A nanobody against a halobacterial output domain

The target was a halobacterial output domain-containing protein from Halobacteriales.

Target sequence: MDDYERVPVGDWSDVTEHLRELAEDGEVSESDEGIEITVGNATFLVTRDGRVSAEMPLHDFEDGEVEVLYFDHDRGAVRVENGDRSYEFRAPS

Starting nanobody, numbered sequentially along its chain: EVQLVESGGGVVQPGGSLRLSCVASRITVGKISMAWYRQTPGNQRDWLATIMRLGSTKYADSVKGRFTVSRDNAKNTVYLQMNSLRPEDTALYYCRDEVRGYWGQGTLVTVSS

In silico complex, binder last:
Amino acid sequence: MDDYERVPVGDWSDVTEHLRELAEDGEVSESDEGIEITVGNATFLVTRDGRVSAEMPLHDFEDGEVEVLYFDHDRGAVRVENGDRSYEFRAPS
Amino acid sequence: EVQLVESGGGVVQPGGSLRLSCVASRITVGKISMAWYRQTPGNQRDWLATIMRLGSTKYADSVKGRFTVSRDNAKNTVYLQMNSLRPEDTALYYCRDEVRGYWGQGTLVTVSS
């Protein structure tokens, strides 16, 4: 089944730590209100108030009121779920 | 200190157009995601559009096809081009530094015949 680690957006230091790990050598811009990572030609943004945006070569994603992120660092992925929808950002390698 | 200053609001007739500007200081708009929001009567602040660090743009369904977000990195400015304006677009419009959570003070747009 899923090996994703569940990280509530309210646990902000955990969110930023996980996203920094996901970004590896990529660019990170971070504050108490938001964090944005850029890896190659992909960008993932999450704000403390729960807006998520992703910029990828083949896929786009945008959602508000996100409460939880799911990380799988072995796959370099973070998953976003909203009701019956889910989206997975996969950091390019 | 980061400052975001919106301008370009005004009174316009339905079907008209306006271009809003957001001039930033002490941040570089081309290196982070910047967004536009609006606040309608009833104290709602709604997301409208985002321009991401690498240039990709996202829009709320309510404005898609009518509004265009863009930026001019040399002028450190983000724009919102608003076409086919409707009375329900009447609102206070804000730009936001999505990473730092900084808001401008807003520029008022009134769409009225």

All structures and effects on binding described here were predicted by computation, not measured.

1. The first variant carried E98H in CDR3, where the binder's Glu98 lay against target Leu45. According to the prediction, it bound far worse than the starting nanobody, which remained the working design. No reliable binding mode emerged; the rigid imidazole ring may have fitted poorly beside Leu45.

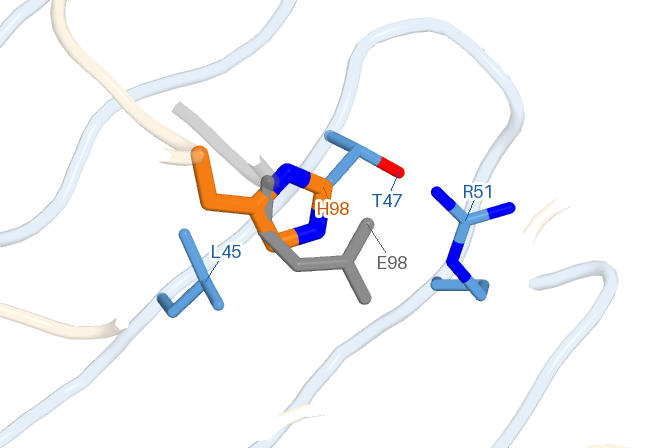
E98H near target Leu45, Thr47 and Arg51, with the old side chain gray, the new one orange and target residues blue. Dashes in these pictures mark polar contacts in a single prediction; some don't hold up in repeat predictions, and the text doesn't count them.

2. R96F replaced a CDR3 arginine that formed a salt bridge with target Asp49. The variant's predicted binding fell far short of the working design's. Its placement was uncertain, plausibly because a phenyl ring cannot pair with a carboxylate as arginine does.

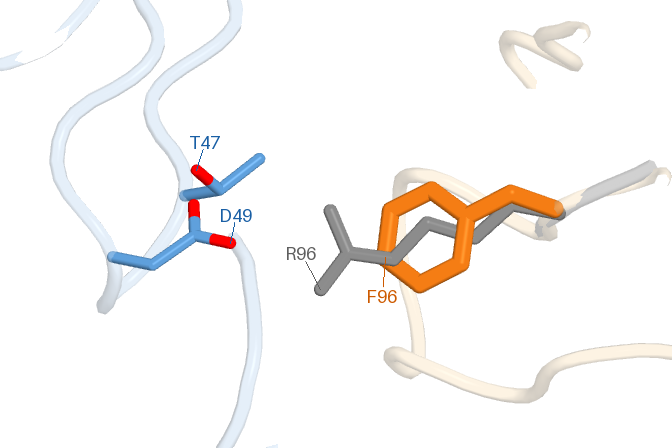
R96F laid onto the earlier pose, beside target Thr47 and Asp49.

3. S33E altered a CDR1 serine that hydrogen-bonded to target Glu36 through both backbone and side chain. Carrying it, the binder was severely impaired in computed binding. No dependable complex was obtained, and repulsion between the new carboxylate and Glu36 was a likely cause.

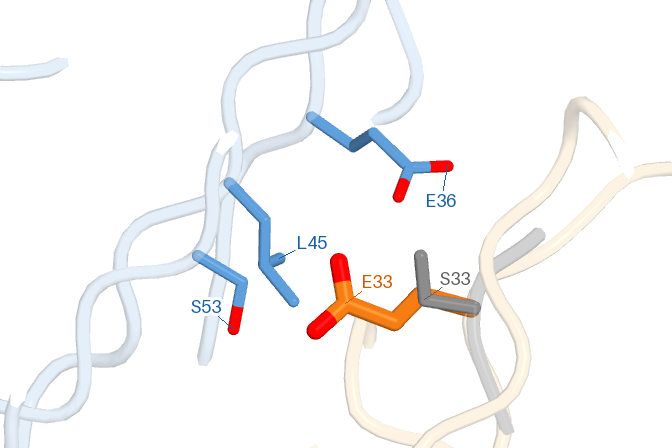
S33E laid onto the earlier pose, with target Glu36, Leu45 and Ser53.

4. G55P changed a CDR2 glycine whose backbone hydrogen-bonded to target Glu55. Against the working design, the computed outcome was strongly negative. The binder found no convincing position, perhaps because proline's ring added bulk and restricted the loop's shape.

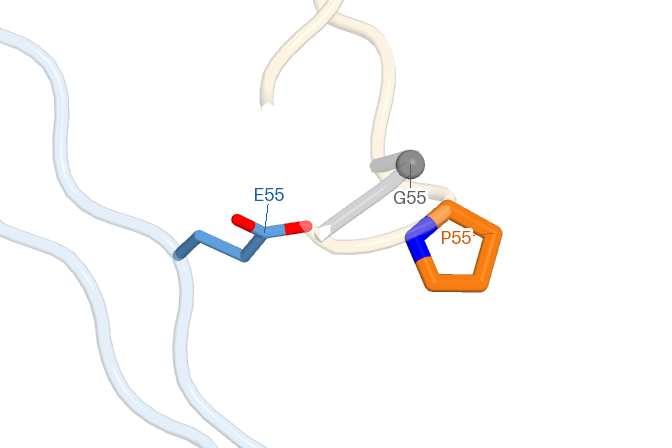
G55P laid onto the earlier pose, beside target Glu55.

5. G55V put valine in place of the same glycine next to target Glu55. With it, the binder's hold was expected to loosen greatly, and the complex was again ill defined. Together with proline, this suggested that the position needed glycine's small size or backbone freedom.

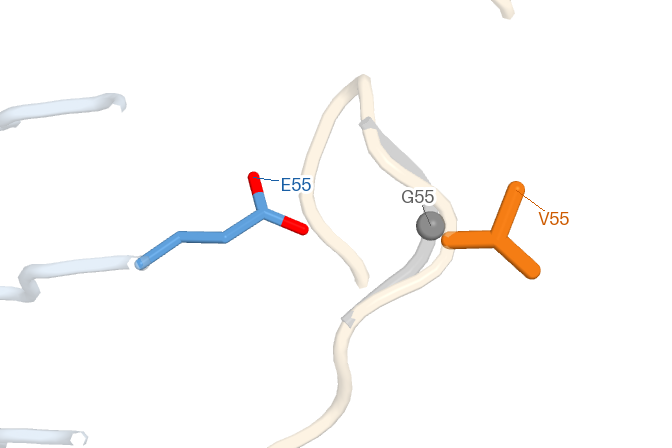
G55V laid onto the earlier pose, beside target Glu55.

6. L54Y, E98R and V99A came together. Binder Leu54 had touched target Thr38, Asn41, Ala42 and Glu55, and Glu98 target Leu45. Binder Val99 had rested on target Ser29, Glu30 and Glu36, with backbone hydrogen bonds to Ser31 and Gly34. The variant was predicted to underperform the working design badly and had no clear binding mode. Crowding at 54 or 98, or lost packing at 99, could each have contributed.

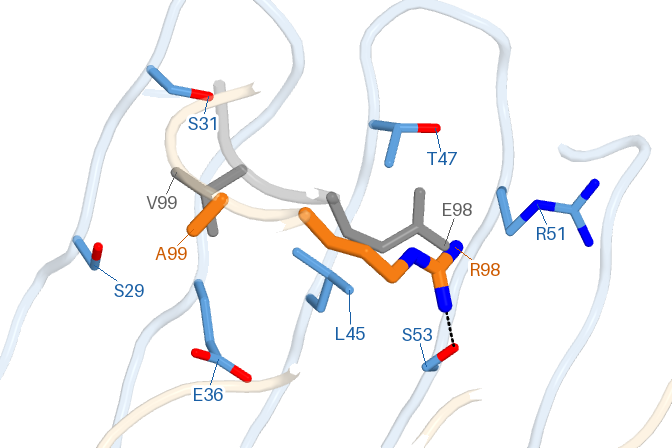
V99A and E98R, with target Ser29, Ser31, Glu36, Leu45 and Arg51.

7. The next variant combined R53T, E98L and R100L. Binder Arg53 had formed a salt bridge with target Glu27, Glu98 had met target Leu45, and Arg100 had only grazed target Ser29, Ser31 and Glu33. According to the prediction, the variant bound better, and it became the working design. Thr53 hydrogen-bonded to target Glu36, Leu98 covered target Leu45 and Thr47, and Leu100 stayed peripheral. Binder Thr50 gained a hydrogen bond to target Glu62, while binder Ser33 and Gly55 lost their backbone bonds to the target. Leucine probably suited the nonpolar patch better than glutamate, although no mutation was tested alone.

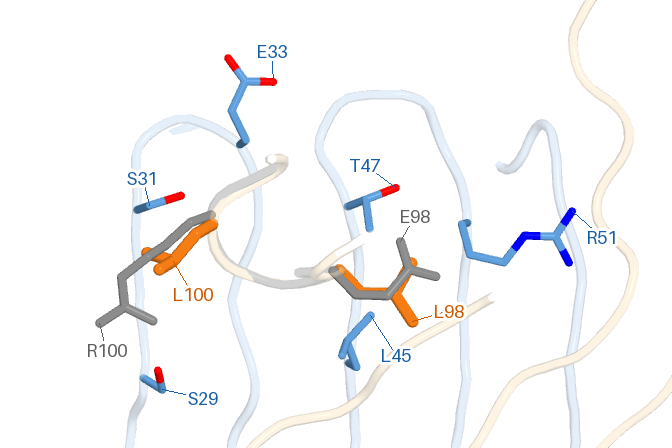
E98L and R100L, with target Ser31, Glu33, Leu45 and Thr47.

8. K58F replaced a CDR2 lysine that lay along target Asp60, Phe61 and Glu62, forming a salt bridge with Asp60 and a hydrogen bond to the backbone of target Ala54. The variant's modelled binding surpassed the working design's, and it was carried forward. Phe58 covered the same stretch without those polar bonds, and binder Thr50 lost its bond to Glu62. Broad packing by the ring apparently outweighed these losses; exposed salt bridges often contribute little because water competes for both partners.

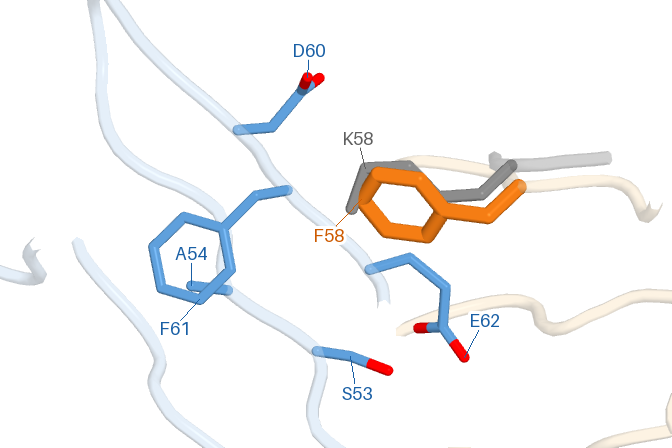
K58F, with target Ala54, Asp60, Phe61 and Glu62.

9. G55L, S56D and F58G all fell in CDR2. Binder Gly55 had brushed target Glu55, Ser56 had hydrogen-bonded to that glutamate, and Phe58 had covered target Asp60 to Glu62. Carrying all three, the binder was greatly impaired in predicted binding and could not be placed reliably. Bulk at 55, an acid facing acids and removal of the ring were all plausible causes.

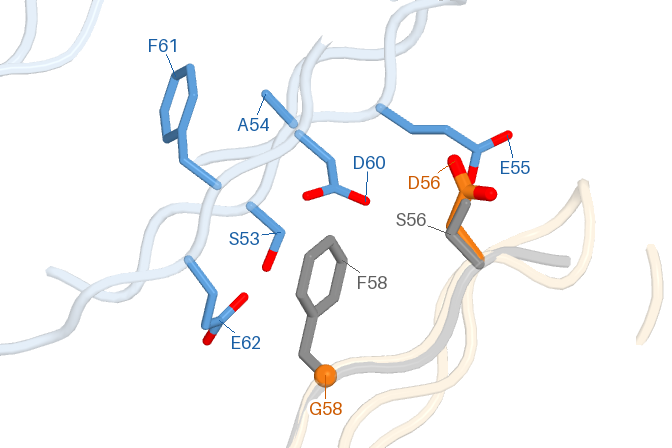
F58G and S56D laid onto the earlier pose, with target Glu55, Asp60, Phe61 and Glu62.

10. I32M, S33G and S56E were combined. Binder Ile32 had skimmed target Glu36, Ser33 had hydrogen-bonded to it, and Ser56 had bonded to target Glu55. Relative to the working design, the computed outcome was negative. Met32 and Gly33 made only marginal contact, while Glu56 kept the backbone bond to Glu55 but sat near target Asp60. Charge repulsion and the missing serine hydroxyls probably cost more than binder Met52 gained by reaching target Leu45.

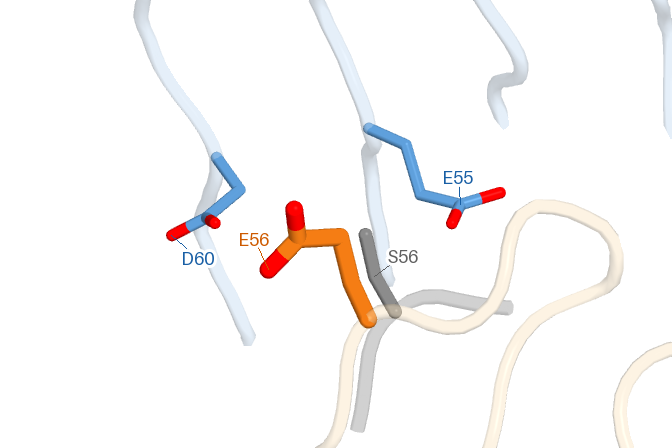
S56E, with target Glu55 and Asp60.

11. F58L exchanged the ring lying on target Asp60, Phe61 and Glu62 for a branched aliphatic group. With it, the binder's hold was predicted to loosen. Leu58 reached only Asp60, though binder Leu54 picked up target Thr38. Hydrophobicity alone seemed insufficient at position 58.

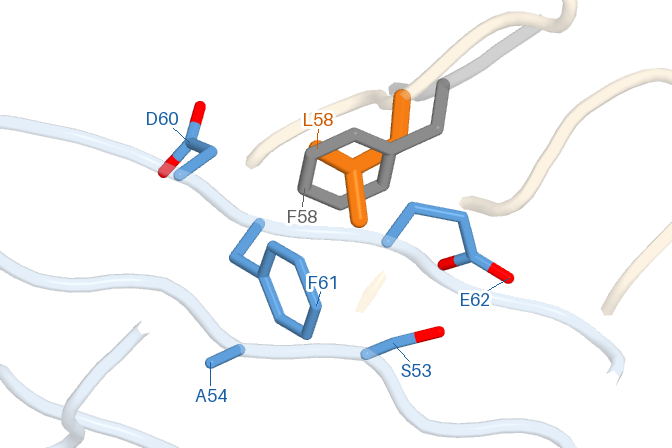
F58L, with target Asp60, Phe61 and Glu62.

12. F58T replaced the same ring with a small polar side chain. The binder roughly matched the working design in predicted binding, and Phe58 was retained. Thr58 touched and hydrogen-bonded to target Glu62, which also gained bonds from binder Trp47 and Thr50. This polar network appeared to compensate for the aromatic packing, as leucine could not.

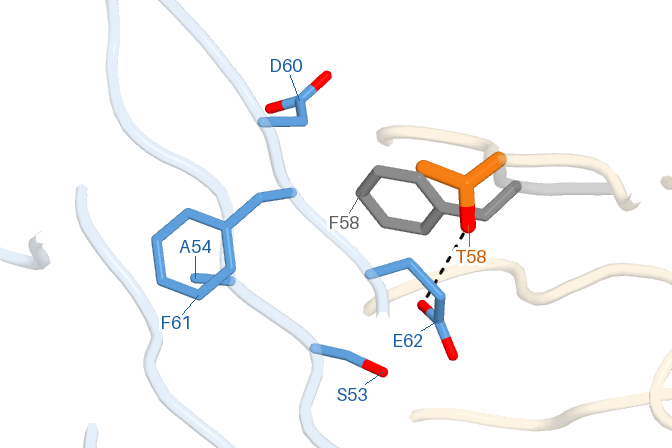
F58T, with target Asp60, Phe61 and Glu62.

13. L98I moved the branch point of the side chain resting on target Leu45 and Thr47. According to the prediction, the variant bound worse than the working design. Ile98 kept Leu45 but lost Thr47, while binder Phe58 gained target Ser53. Since the isomers are similarly nonpolar, shape was the likely difference.

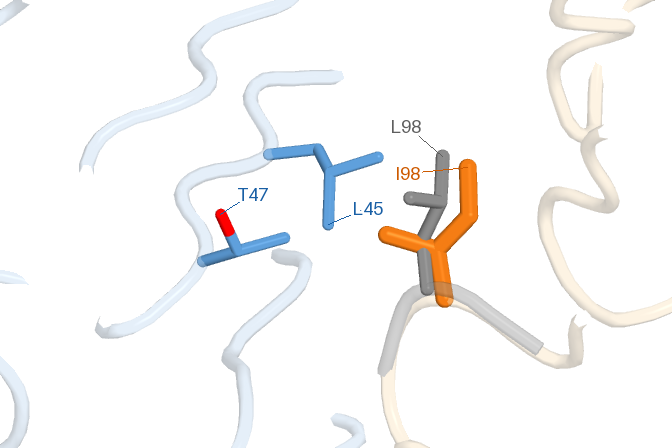
L98I, with target Leu45 and Thr47.

14. T53L, R96W and L98I changed the binder's partners for target Glu36, Asp49 and the Leu45–Thr47 patch, respectively. The variant's computed binding fell below the working design's. The contacts rearranged: Leu53 met target Thr38 and Glu55, Trp96 lay on target Glu33 and Thr47, and Ile98 reached target Ser29, Ser31, Gly34 and Ile35 as well as Leu45. Binder Val99 lost its backbone bond to Gly34. New hydrogen bonds from binder Ser33, Gly55 and Ser56 apparently did not repay the shifted loop and the lost polar pairings.

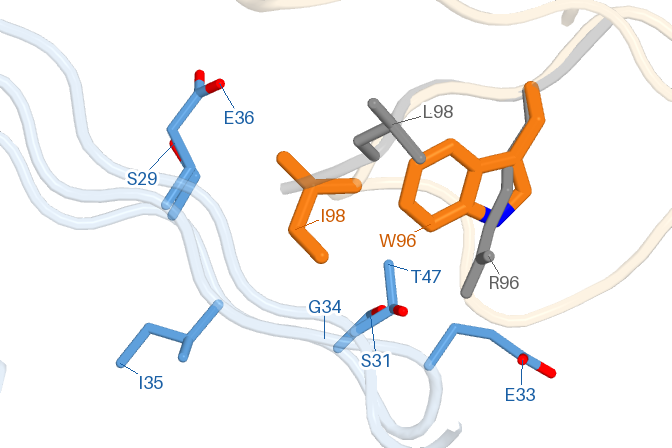
L98I and R96W, with the old binder laid onto the new pose near target Ser31, Glu33, Gly34 and Thr47.

15. L54N put an amide where the binder's leucine touched target Asn41 and Glu55. Carrying it, the binder was impaired in modelled binding. Asn54 hydrogen-bonded to target Thr43 and Glu55, but binder Met52 lost target Ala54, Phe58 lost target Phe61, and Ser56 lost its backbone bond to Glu55. The new bonds may not have covered the cost of desolvating the amide and disturbing nearby packing.

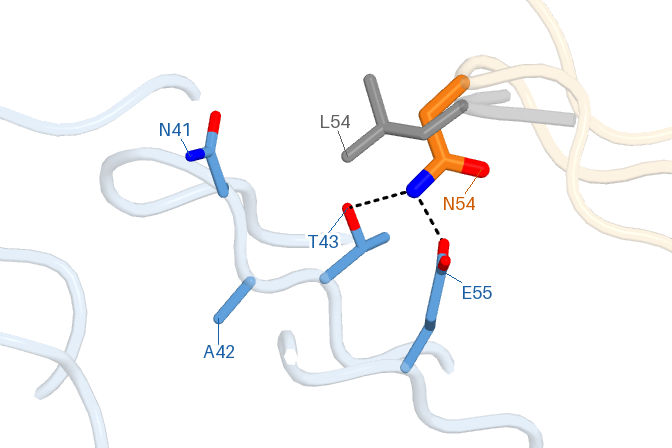
L54N, with target Asn41, Thr43 and Glu55.

16. L54V shortened the same leucine beside target Asn41 and Glu55. The computed outcome was positive for binding, and the variant became the working design. Val54 rested only on Glu55, and binder Ser56 again lost its backbone bond. A compact nonpolar group may have fitted the loop better, but the contacts did not explain the gain.

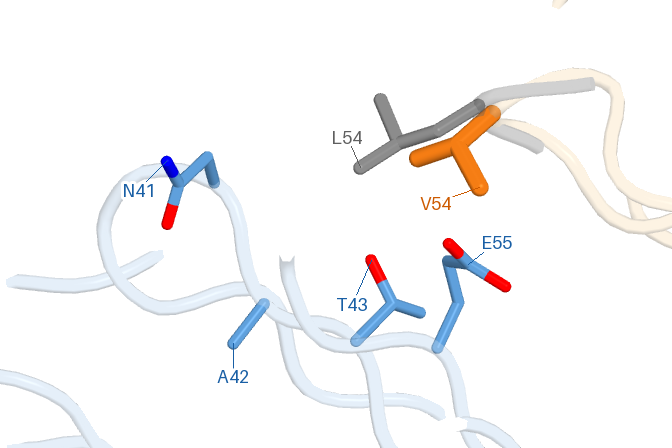
L54V, with target Asn41, Thr43 and Glu55.

17. V99R, L100W and G101L enlarged consecutive CDR3 residues. Binder Val99 had lain on target Ser29 and Glu30, with backbone bonds to target Ser31 and Gly34, whereas Leu100 and Gly101 scarcely reached the target. With these mutations, the binder's hold was expected to loosen sharply. No trustworthy arrangement resulted, possibly because the added bulk kept the loop's backbone from its partners.

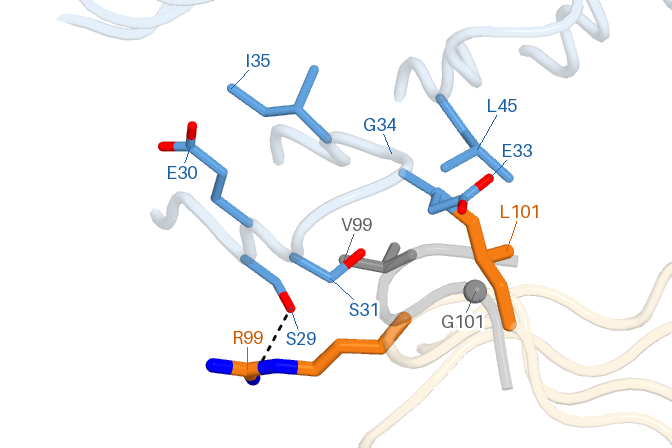
V99R and G101L, with target Ser29, Glu30, Ser31, Glu33 and Gly34.

18. S56F replaced the binder serine that touched and hydrogen-bonded to target Glu55. The variant was predicted to underperform the working design by a wide margin. Its position was unresolved; a large ring with no hydroxyl probably suited this acidic spot poorly.

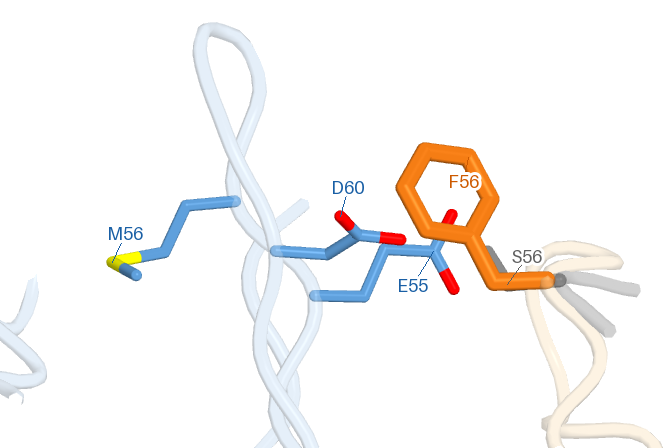
S56F, with target Glu55, Met56 and Asp60.

The best design was variant 16, which carried R53T, L54V, K58F, E98L and R100L. It had a confidently modelled interface and was predicted to bind far better than the starting nanobody.

Final sequence: EVQLVESGGGVVQPGGSLRLSCVASRITVGKISMAWYRQTPGNQRDWLATIMTVGSTFYADSVKGRFTVSRDNAKNTVYLQMNSLRPEDTALYYCRDLVLGYWGQGTLVTVSS

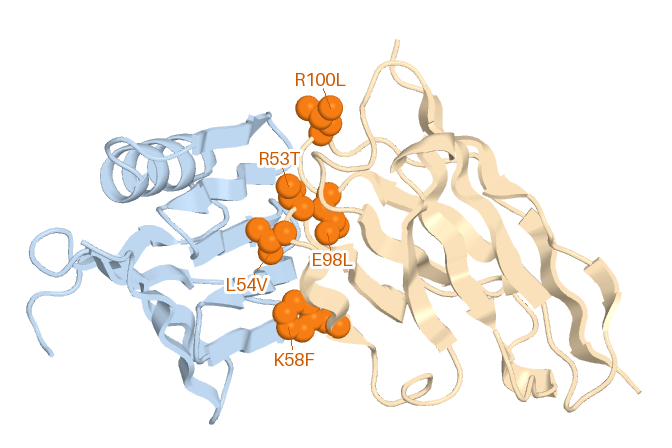
The final complex, with the target pale blue, the binder pale orange and the mutated side chains as orange spheres.

On this acidic face, built mostly of strands, the predictions favored small hydrogen-bond donors combined with well-fitted nonpolar groups. Binder Ser33 and Thr53 offered hydroxyls to target Glu36, Ser56 did so to target Glu55, and Arg96 paired with target Asp49. Leucine was preferred to isoleucine at binder position 98, over target Leu45 and Thr47, and valine to leucine or asparagine at 54. Position 58 did best with an aromatic ring across target Asp60 to Glu62, or a threonine bonded to Glu62. Binder Val99 supplied backbone bonds to target Ser31 and Gly34, while binder Trp47 and Met52 provided packing but were never varied.

The predictions disfavored replacing binder Gly55, adding acids beside the target's carboxylates, exchanging binder Ser56 or Arg96 for an aromatic residue, and placing histidine at 98. Extra bulk across binder positions 99 to 101 was also disfavored, though it was tested only in combination.